# Substitutions in a minibinder against a Nocardia TY-Chap protein

The target was the TY-Chap N-terminal domain-containing protein from Nocardia.

Target sequence: MSVDGSDINAMSLDAAWQKFSAGLALTLSCMPAEAYLVLNAADGRYARFHMGTPVLWCEIVHNAQLAEEWRMPERVETLLQEHGWASPVDGQSVSWHRLVAWPVPFRAYELVADHISVALCHGVRVQAPTELSIDCWIRNSKEDFDISALRVVIEGRLRPEIE

Starting binder sequence: MTEDEKEEVRNTLRIYNFKKESQSYQVYKELAKSGEPKIVMAYQKSHKNLKKLYEKLLKQAKNPEAREIFKQYGVSVEEVEQDYKEVLKD

Here is the predicted structure of the unmutated complex.
């Protein structure tokens, strides 16, 4: 546990969510142009990303789309607003969104990943990264991009391989 | 249609639905009014890519097998035509 006061605005994440956050930061930093990444949990809880170069589009589900029991508490919404996330504009957008304009240091991806992790874990109460599913693709390409750092955390407990 | 062609239709429709729900184009369009160079670039790229996306979907929709896949993704050709007309105004 950190004893450094420099992390005053971060909510505590357990080891699984810390590994998820690190894996997400790495994944986002390496997304090729026109790559898409979608993280879904049950009951309409999600985070989504598009690498549109020079800007990475990031979004998190908003309470307007959620049943009451999954709604994000005000503390988490305030944290998002204070850290550069924009709330929906009525009639225009439906989610929290954040733009990351390249070039940025890797730390910028770490911060976005931490915000996503806090929003999913403490905000909309996804209990563990293993409750997420991943969808990813690249526009006009048959090949996917590397999401192994996320897949290990989300799917990382052993299951028999079908292949 | 080959399985590769079908998968390309599915990928294009996933992008269409992503863009439809996220409204990122509208956000970039509004923010670009400030003149911030990287945002203007994002808007211009998003506009170009949406135009190409709609053109590709409309070409794909000429094939009845592709129209069946559109239906599976909840996408109507008429909606794509309307979105194309709107983006051309920008």
């Amino acid at each position: 546990m950190s004893v450094d006061g420099s992390d005053i605005n971060a909510m505590s994440l357990d080891a699984a969510w810390q590994k998820f956050s690190a894996g997400l930061a790495l994944t986002l930093s390496c997304m090729p142009a026109e790559a898409y990444l979608v993280l879904n949990a049950a009951d309409g809880r999600y985070a989504r990303f598009h690498m549109g170069t020079p800007v990475l589009w990031c979004e998190i589900v908003h309470n307007a789309q959620l049943a009451e029991e999954w709604r994000m508490p005000e503390r988490v919404e305030t944290l998002l607003q204070e850290h550069g996330w924009a709330s929906p504009v009525d009639g225009q957008s439906v989610s929290w969104h954040r733009l990351v304009a390249w070039p940025v240091p890797f730390r910028a991806y770490e911060l976005v990943a931490d915000h996503i992790s806090v929003a999913l874990c403490h905000g909309v109460r996804v209990q563990a990264p293993t409750e997420l599913s991943i969808d990813c693709w690249i526009r006009n390409s048959k090949e996917d991009f590397d999401i192994s750092a996320l897949r290990v955390v989300i799917e990382g407990r052993l299951r028999p391989e079908i292949e | 249609m080959t399985e590769d062609e079908k998968e390309e239709v599915r990928n294009t429709l996933r992008i269409y639905n992503f863009k439809k729900e996220s409204q990122s184009y509208q956000v970039y369009k509004e923010l670009a009014k400030s003149g911030e160079p990287k945002i203007v670039m994002a808007y211009q790229k998003s506009h170009k890519n949406l135009k190409k996306l709609y053109e590709k979907l409309l070409k794909q929709a000429k094939n009845p097998e592709a129209r069946e896949i559109f239906k599976q993704y909840g996408v109507s050709v008429e909606e794509v035509e309307q979105d194309y007309k709107e983006v051309l105004k920008d």

All structures and binding effects described here were computed, not measured.

## Design 1: p.Val27Tyr

Val27, in the binder's second helix, rested against target Trp57 and His97. The prediction marked p.Val27Tyr as probably a far worse binder. No reliable binding pose emerged, which suggested that a phenol ring was too large for the space valine filled. The starting design remained the baseline, the best so far.

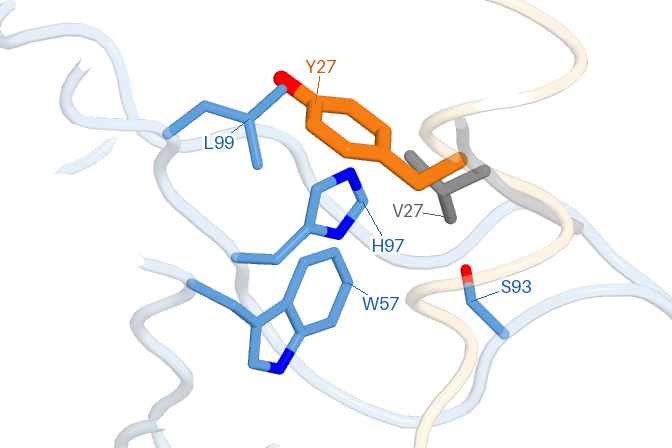
The p.Val27Tyr variant overlaid on the baseline pose, with the old side chain gray, the new one orange, and target Trp57, Ser93, His97 and Leu99 blue. Throughout, dashed lines are the polar contacts of just the one model drawn; a bond that most other predictions lack is treated as absent in the text.

## Design 2: p.Ser22Phe/p.Tyr28Ile

Binder Ser22, in helix 1, touched target Trp57, while binder Tyr28, in helix 2, lay against target Val55 and Leu99. When p.Ser22Phe/p.Tyr28Ile was introduced, the predicted complex was far weaker. The binder could not be placed with confidence. Crowding at position 22 or lost aromatic packing at position 28 could have been responsible, but neither substitution was tested alone.

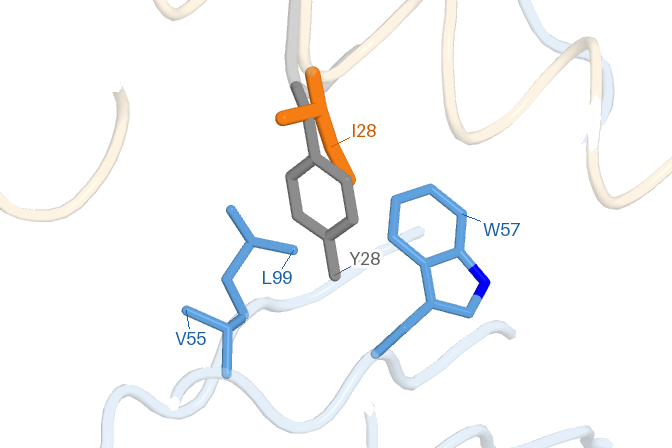
The p.Tyr28Ile substitution overlaid on the baseline pose, near target Val55, Trp57 and Leu99.

## Design 3: p.Ala42Thr/p.Asn49Thr

In binder helix 3, Ala42 touched target Val55. Binder Asn49 lay against target Arg139 and hydrogen-bonded to its backbone and to target Glu34. The p.Ala42Thr/p.Asn49Thr variant was expected to bind far less tightly than the baseline.

Both threonines kept the packing, but position 49 lost its hydrogen bonds. Binder Lys19 also parted from target Tyr36 and His50, and binder Lys38 from target Ala101. Threonine may have lacked asparagine's reach, or been too bulky in place of alanine.

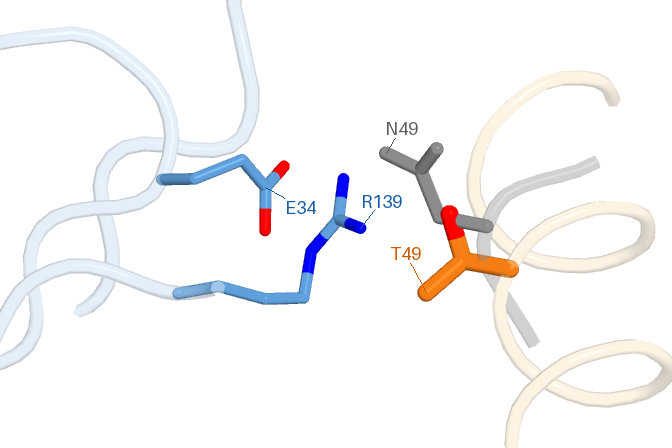
The p.Asn49Thr substitution beside target Glu34 and Arg139.

## Design 4: p.Lys19Glu

Binder Lys19, in helix 1, leaned on target Tyr36 and hydrogen-bonded to target His50. Under p.Lys19Glu, predicted binding was better. Glutamate only grazed those residues, so direct contacts did not explain the gain. A negative charge may have better suited a region that included target Arg139. This design became the baseline.

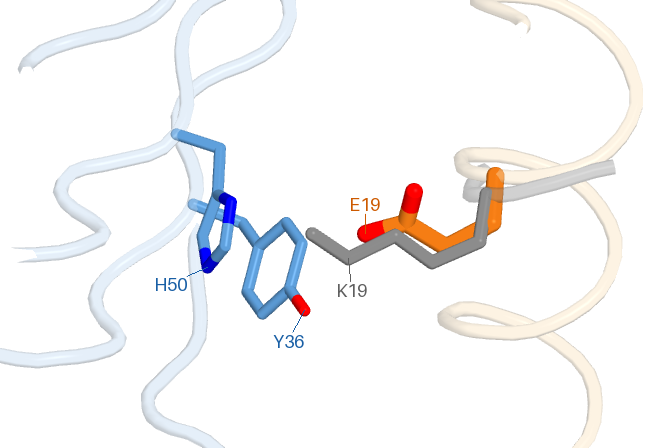
The p.Lys19Glu substitution beside target Tyr36 and His50.

## Design 5: p.Ser24Gln/p.Val40Ile

Binder Ser24, in helix 2, touched target Trp57, whereas Val40, in binder helix 3, had no consistent target contact. The modelled grip of the p.Ser24Gln/p.Val40Ile variant neither tightened nor loosened appreciably. Gln24 kept the tryptophan contact and added a hydrogen bond to target His50, while Ile40 stayed out of the interface. The new bond may only have repaid the cost of stripping water from its partners. Neither substitution was kept.

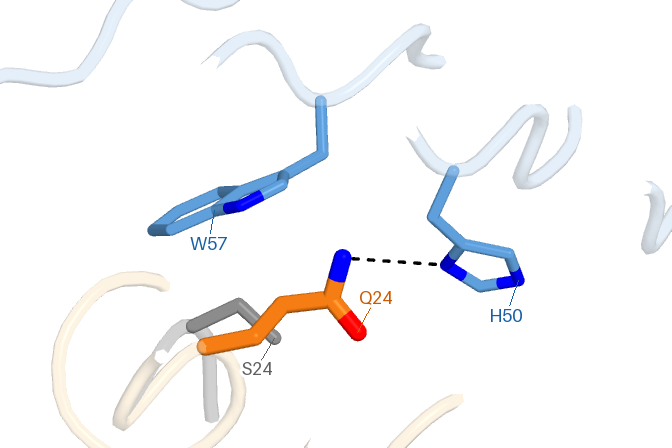
The p.Ser24Gln substitution beside target His50 and Trp57.

## Design 6: p.Phe18Leu/p.Leu31Gln

Phe18, in binder helix 1, nestled among the target's strand residues Tyr36, Val38, Arg48, Phe49, His50, Trp57 and Trp137. Binder Leu31, in helix 2, merely brushed target Leu99. In the prediction, p.Phe18Leu/p.Leu31Gln appeared highly detrimental to binding. No dependable pose was found. Losing the well-surrounded ring was the likelier cause, although the polar Gln31 could have contributed.

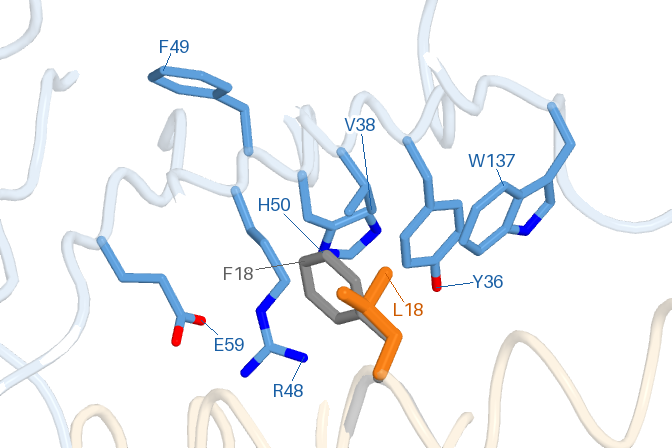
The p.Phe18Leu substitution overlaid on the baseline pose, among target residues including Tyr36, Val38, His50 and Trp137.

## Design 7: p.Arg14Ile/p.Ile39Tyr

Binder Arg14, in helix 1, formed a salt bridge with target Asp135 and lay against target Trp137. Ile39, in binder helix 3, scarcely reached target Val55 and Leu99. The computed verdict on p.Arg14Ile/p.Ile39Tyr was that it probably made a much worse binder. The pose was too uncertain to read contacts from. Isoleucine could not supply the salt bridge, and tyrosine may have crowded its neighbours, so either might have mattered.

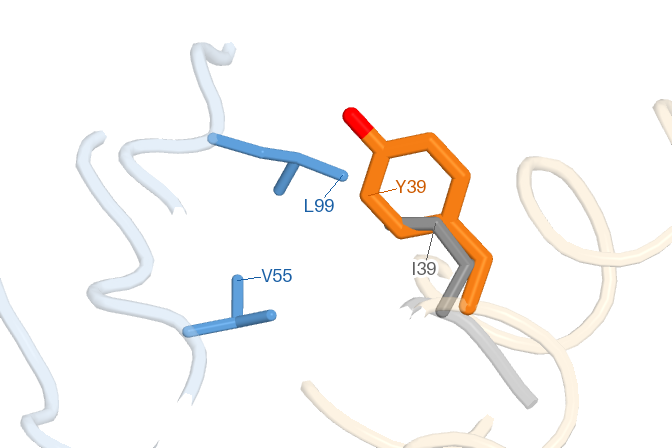
The p.Ile39Tyr substitution overlaid on the baseline pose, near target Val55 and Leu99.

## Design 8: p.Phe18Gln/p.Ile39Gly

Binder Phe18 occupied its largely aromatic pocket on the target's strands, and binder Ile39 skimmed target Val55 and Leu99. When p.Phe18Gln/p.Ile39Gly was introduced, the modelled complex was much weaker. It had no trustworthy arrangement. A polar amide probably suited the pocket poorly, and glycine may also have destabilized helix 3 by making its backbone more flexible.

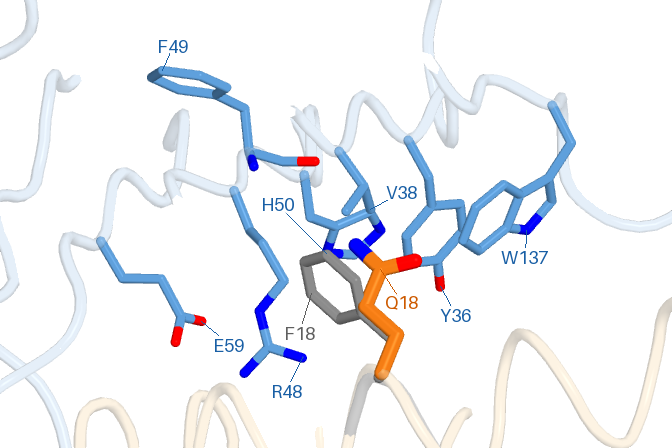
The p.Phe18Gln substitution overlaid on the baseline pose, among target residues including Tyr36, Arg48, Phe49 and Trp137.

## Design 9: p.Phe18Tyr

This substitution added only a hydroxyl to binder Phe18, whose ring contacted the target pocket that included Phe49 and Trp57. The p.Phe18Tyr variant was predicted to bind less tightly than the baseline. Tyr18 still met target Tyr36, Val38, Arg48, His50 and Trp137, but no longer Phe49 or Trp57. The pocket seemed to accept the ring while accommodating its polar tip poorly.

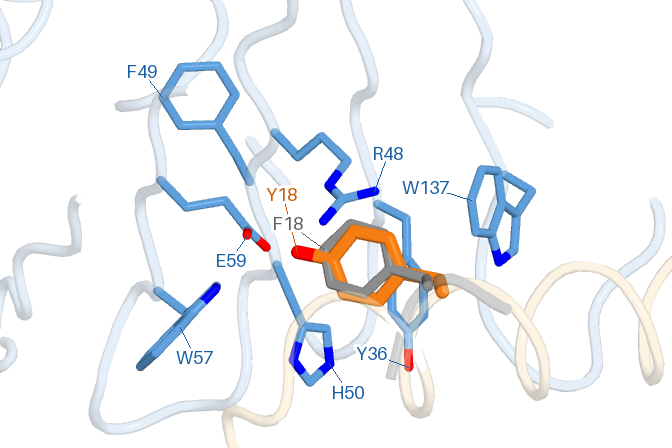
The p.Phe18Tyr substitution among target residues including Tyr36, Phe49, His50, Trp57 and Glu59.

## Design 10: p.Arg14Phe

Binder Arg14, which paired with target Asp135 and rested on target Trp137, was now changed alone. Under p.Arg14Phe, computed binding was far worse. Phe14 touched both residues but could form no salt bridge, and the binder shifted. Its Phe18 and Ser22 lost target Trp57, and its Tyr28 lost target Val55. A rigid, neutral ring apparently could not stand in for a long, flexible, positive side chain.

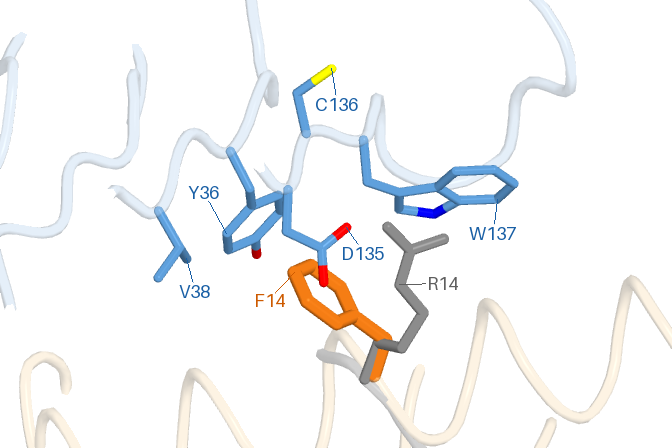
The p.Arg14Phe substitution near target Tyr36, Val38, Asp135, Cys136 and Trp137.

## Design 11: p.Ser24Phe/p.Gln26Tyr

In binder helix 2, Ser24 contacted target Trp57 and Gln26 contacted target Gln92. The predicted grip of the p.Ser24Phe/p.Gln26Tyr variant tightened.

Phe24 lay against target His50 as well as Trp57, and Tyr26 stayed on Gln92. Meanwhile, binder Phe18 lost target Trp57 and binder Gln23 lost target Ser93. Broader aromatic packing at position 24 was a plausible reason for the gain, but the substitutions were not separated. Both joined Glu19 in the baseline.

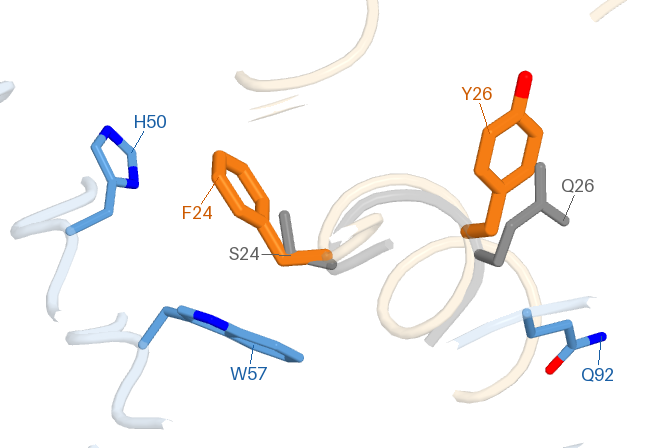
The p.Ser24Phe/p.Gln26Tyr substitutions beside target His50, Trp57 and Gln92.

## Design 12: p.Arg14Gly/p.Tyr26Ser

In this baseline, binder Arg14 rested on target Trp137, and binder Tyr26 on target Gln92. As modelled, p.Arg14Gly/p.Tyr26Ser appeared strongly detrimental to binding. Both small replacements hardly reached those partners. Lost packing at either site probably contributed, and glycine may also have loosened helix 1.

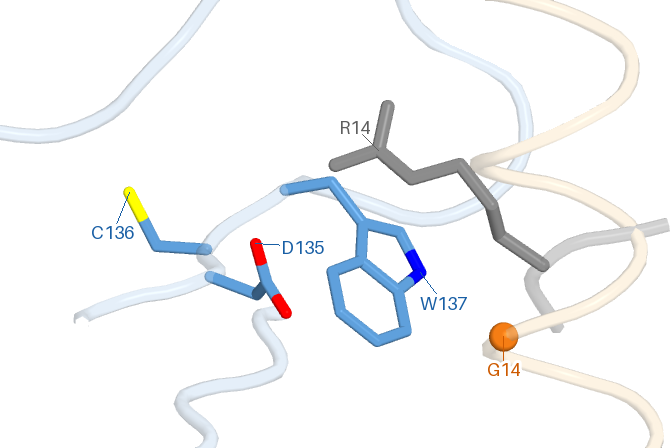
The p.Arg14Gly substitution near target Asp135, Cys136 and Trp137.

## Design 13: p.Asn49Asp

Binder Asn49 hydrogen-bonded to target Glu34 and lay against target Arg139. The prediction labelled p.Asn49Asp as probably a neutral change. Asp49 kept the arginine contact but brought a like charge close to Glu34. Binder Lys45 gained a salt bridge with that glutamate, while binder Lys56 lost its hydrogen bond to target Asn140. These effects may have roughly cancelled, and the baseline kept Asn49.

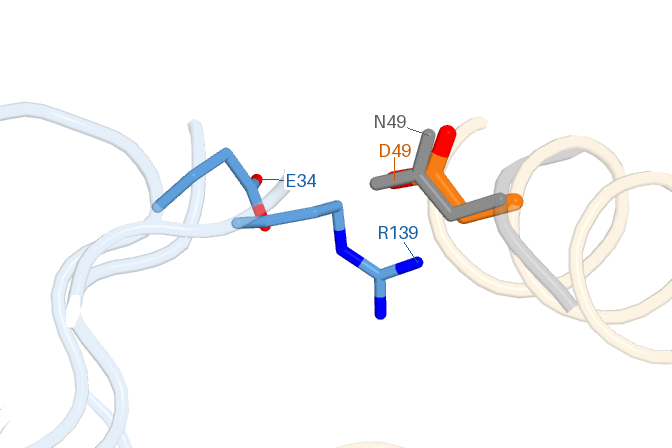
The p.Asn49Asp substitution beside target Glu34 and Arg139.

## Design 14: p.Phe18Glu

Binder Phe18 was surrounded by target Tyr36, Val38, Arg48, Phe49, His50 and Trp137. When p.Phe18Glu was introduced, the computed complex was far weaker. No convincing pose remained. Despite the nearby arginine, trading the ring for a carboxylate probably sacrificed packing and made burial in this pocket costly.

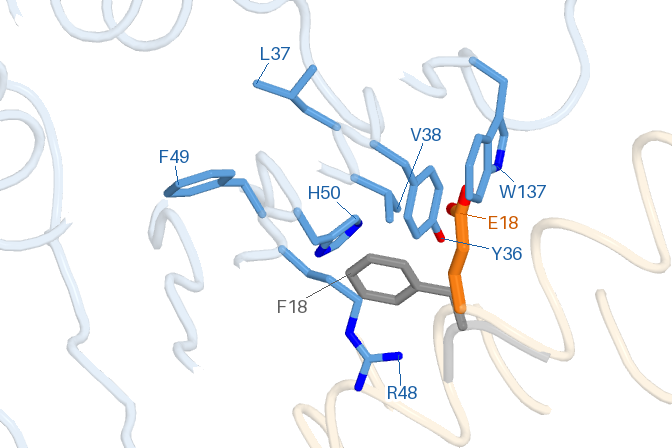
The p.Phe18Glu variant overlaid on the baseline pose, among target residues including Tyr36, Val38, Arg48 and Trp137.

## Design 15: p.Lys38Val/p.Ala42Leu

Binder Lys38, in helix 3, lay against target Pro54 and Ala101 and hydrogen-bonded to the backbone of target Trp102. Binder Ala42 touched target Val55. The p.Lys38Val/p.Ala42Leu variant was expected to bind much less tightly than the baseline.

Val38 lacked the hydrogen bond and only grazed target Pro54 and Val55. Leu42 contacted target Gly52 and Val55, while binder Tyr28 lost Val55. Valine may have been too short, leucine too large, or both.

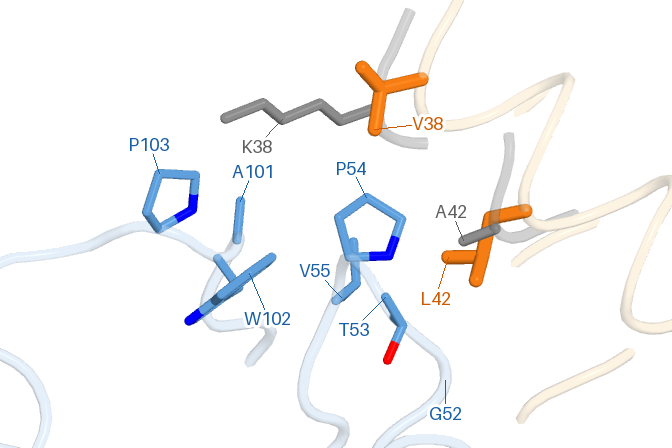
The p.Lys38Val/p.Ala42Leu substitutions near target residues including Gly52, Pro54, Val55, Ala101 and Trp102.

## Design 16: p.Ile15Thr

Binder Ile15, in helix 1, sat against target Tyr36, Trp137 and Arg139. Under p.Ile15Thr, predicted binding was better.

Thr15 kept the Tyr36 contact and hydrogen-bonded to Trp137. Binder Asn11 gained hydrogen bonds to the backbone of target Ile138 and Asn140, and binder Phe18 regained target Trp57. The smaller, polar side chain may have let helix 1 settle more closely. The substitution was kept.

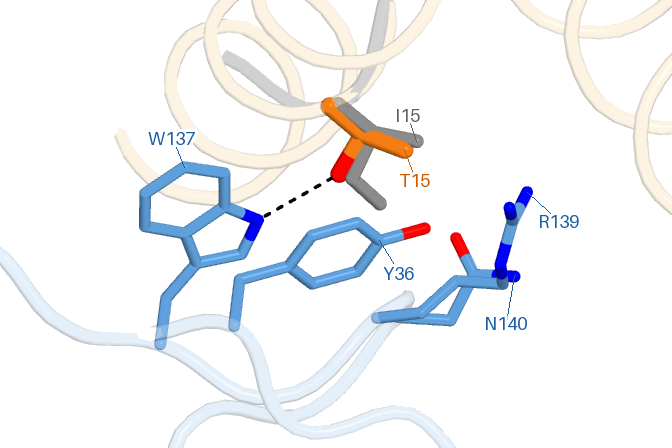
The p.Ile15Thr substitution beside target Tyr36, Trp137, Arg139 and Asn140.

## The combination p.Ile15Thr/p.Lys19Glu/p.Ser24Phe/p.Gln26Tyr

Design 16 was the best overall, with a confidently modelled interface and far better predicted binding than the start. In this complex, binder Glu19 hydrogen-bonded to target Tyr36 and formed a salt bridge with target Arg139, consistent with the charge explanation for design 4.

Final binder sequence: MTEDEKEEVRNTLRTYNFEKESQFYYVYKELAKSGEPKIVMAYQKSHKNLKKLYEKLLKQAKNPEAREIFKQYGVSVEEVEQDYKEVLKD

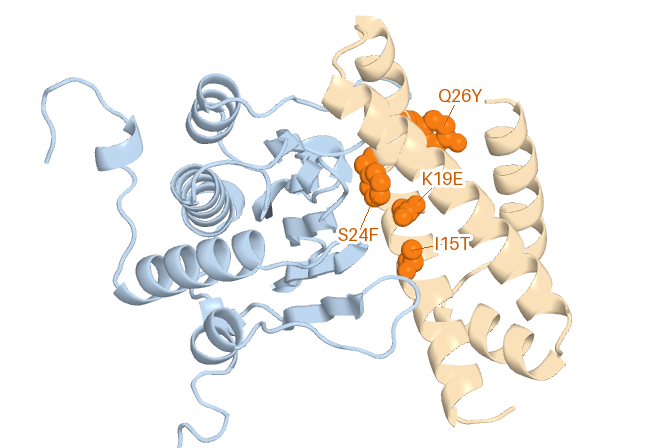
The whole final complex, with the target pale blue, the binder pale orange, and the side chains that differ from the start as orange spheres.

## What this target wanted from a binder

In binder helix 1, the predictions favored phenylalanine at position 18, seated in the target's aromatic pocket, where even tyrosine was a step down. They also favored arginine at 14 beside target Asp135 and Trp137, a small hydrogen-bonding threonine at 15, and glutamate over lysine at 19.

In binder helix 2, they favored aromatic residues at 24 and 26, tested together, and a compact valine at 27 against target Trp57 and His97. Binder Tyr28, Lys38 and Ala42 covered the patch around target Pro54 and Val55, although the evidence for keeping them came only from paired substitutions. Binder position 49 accepted asparagine or aspartate.

The predictions argued against replacing binder Phe18 or Arg14 and against putting a bulky ring at 27. An extra hydrogen bond did not by itself ensure better predicted binding, and the favored designs preserved these anchors while adjusting size and charge around them.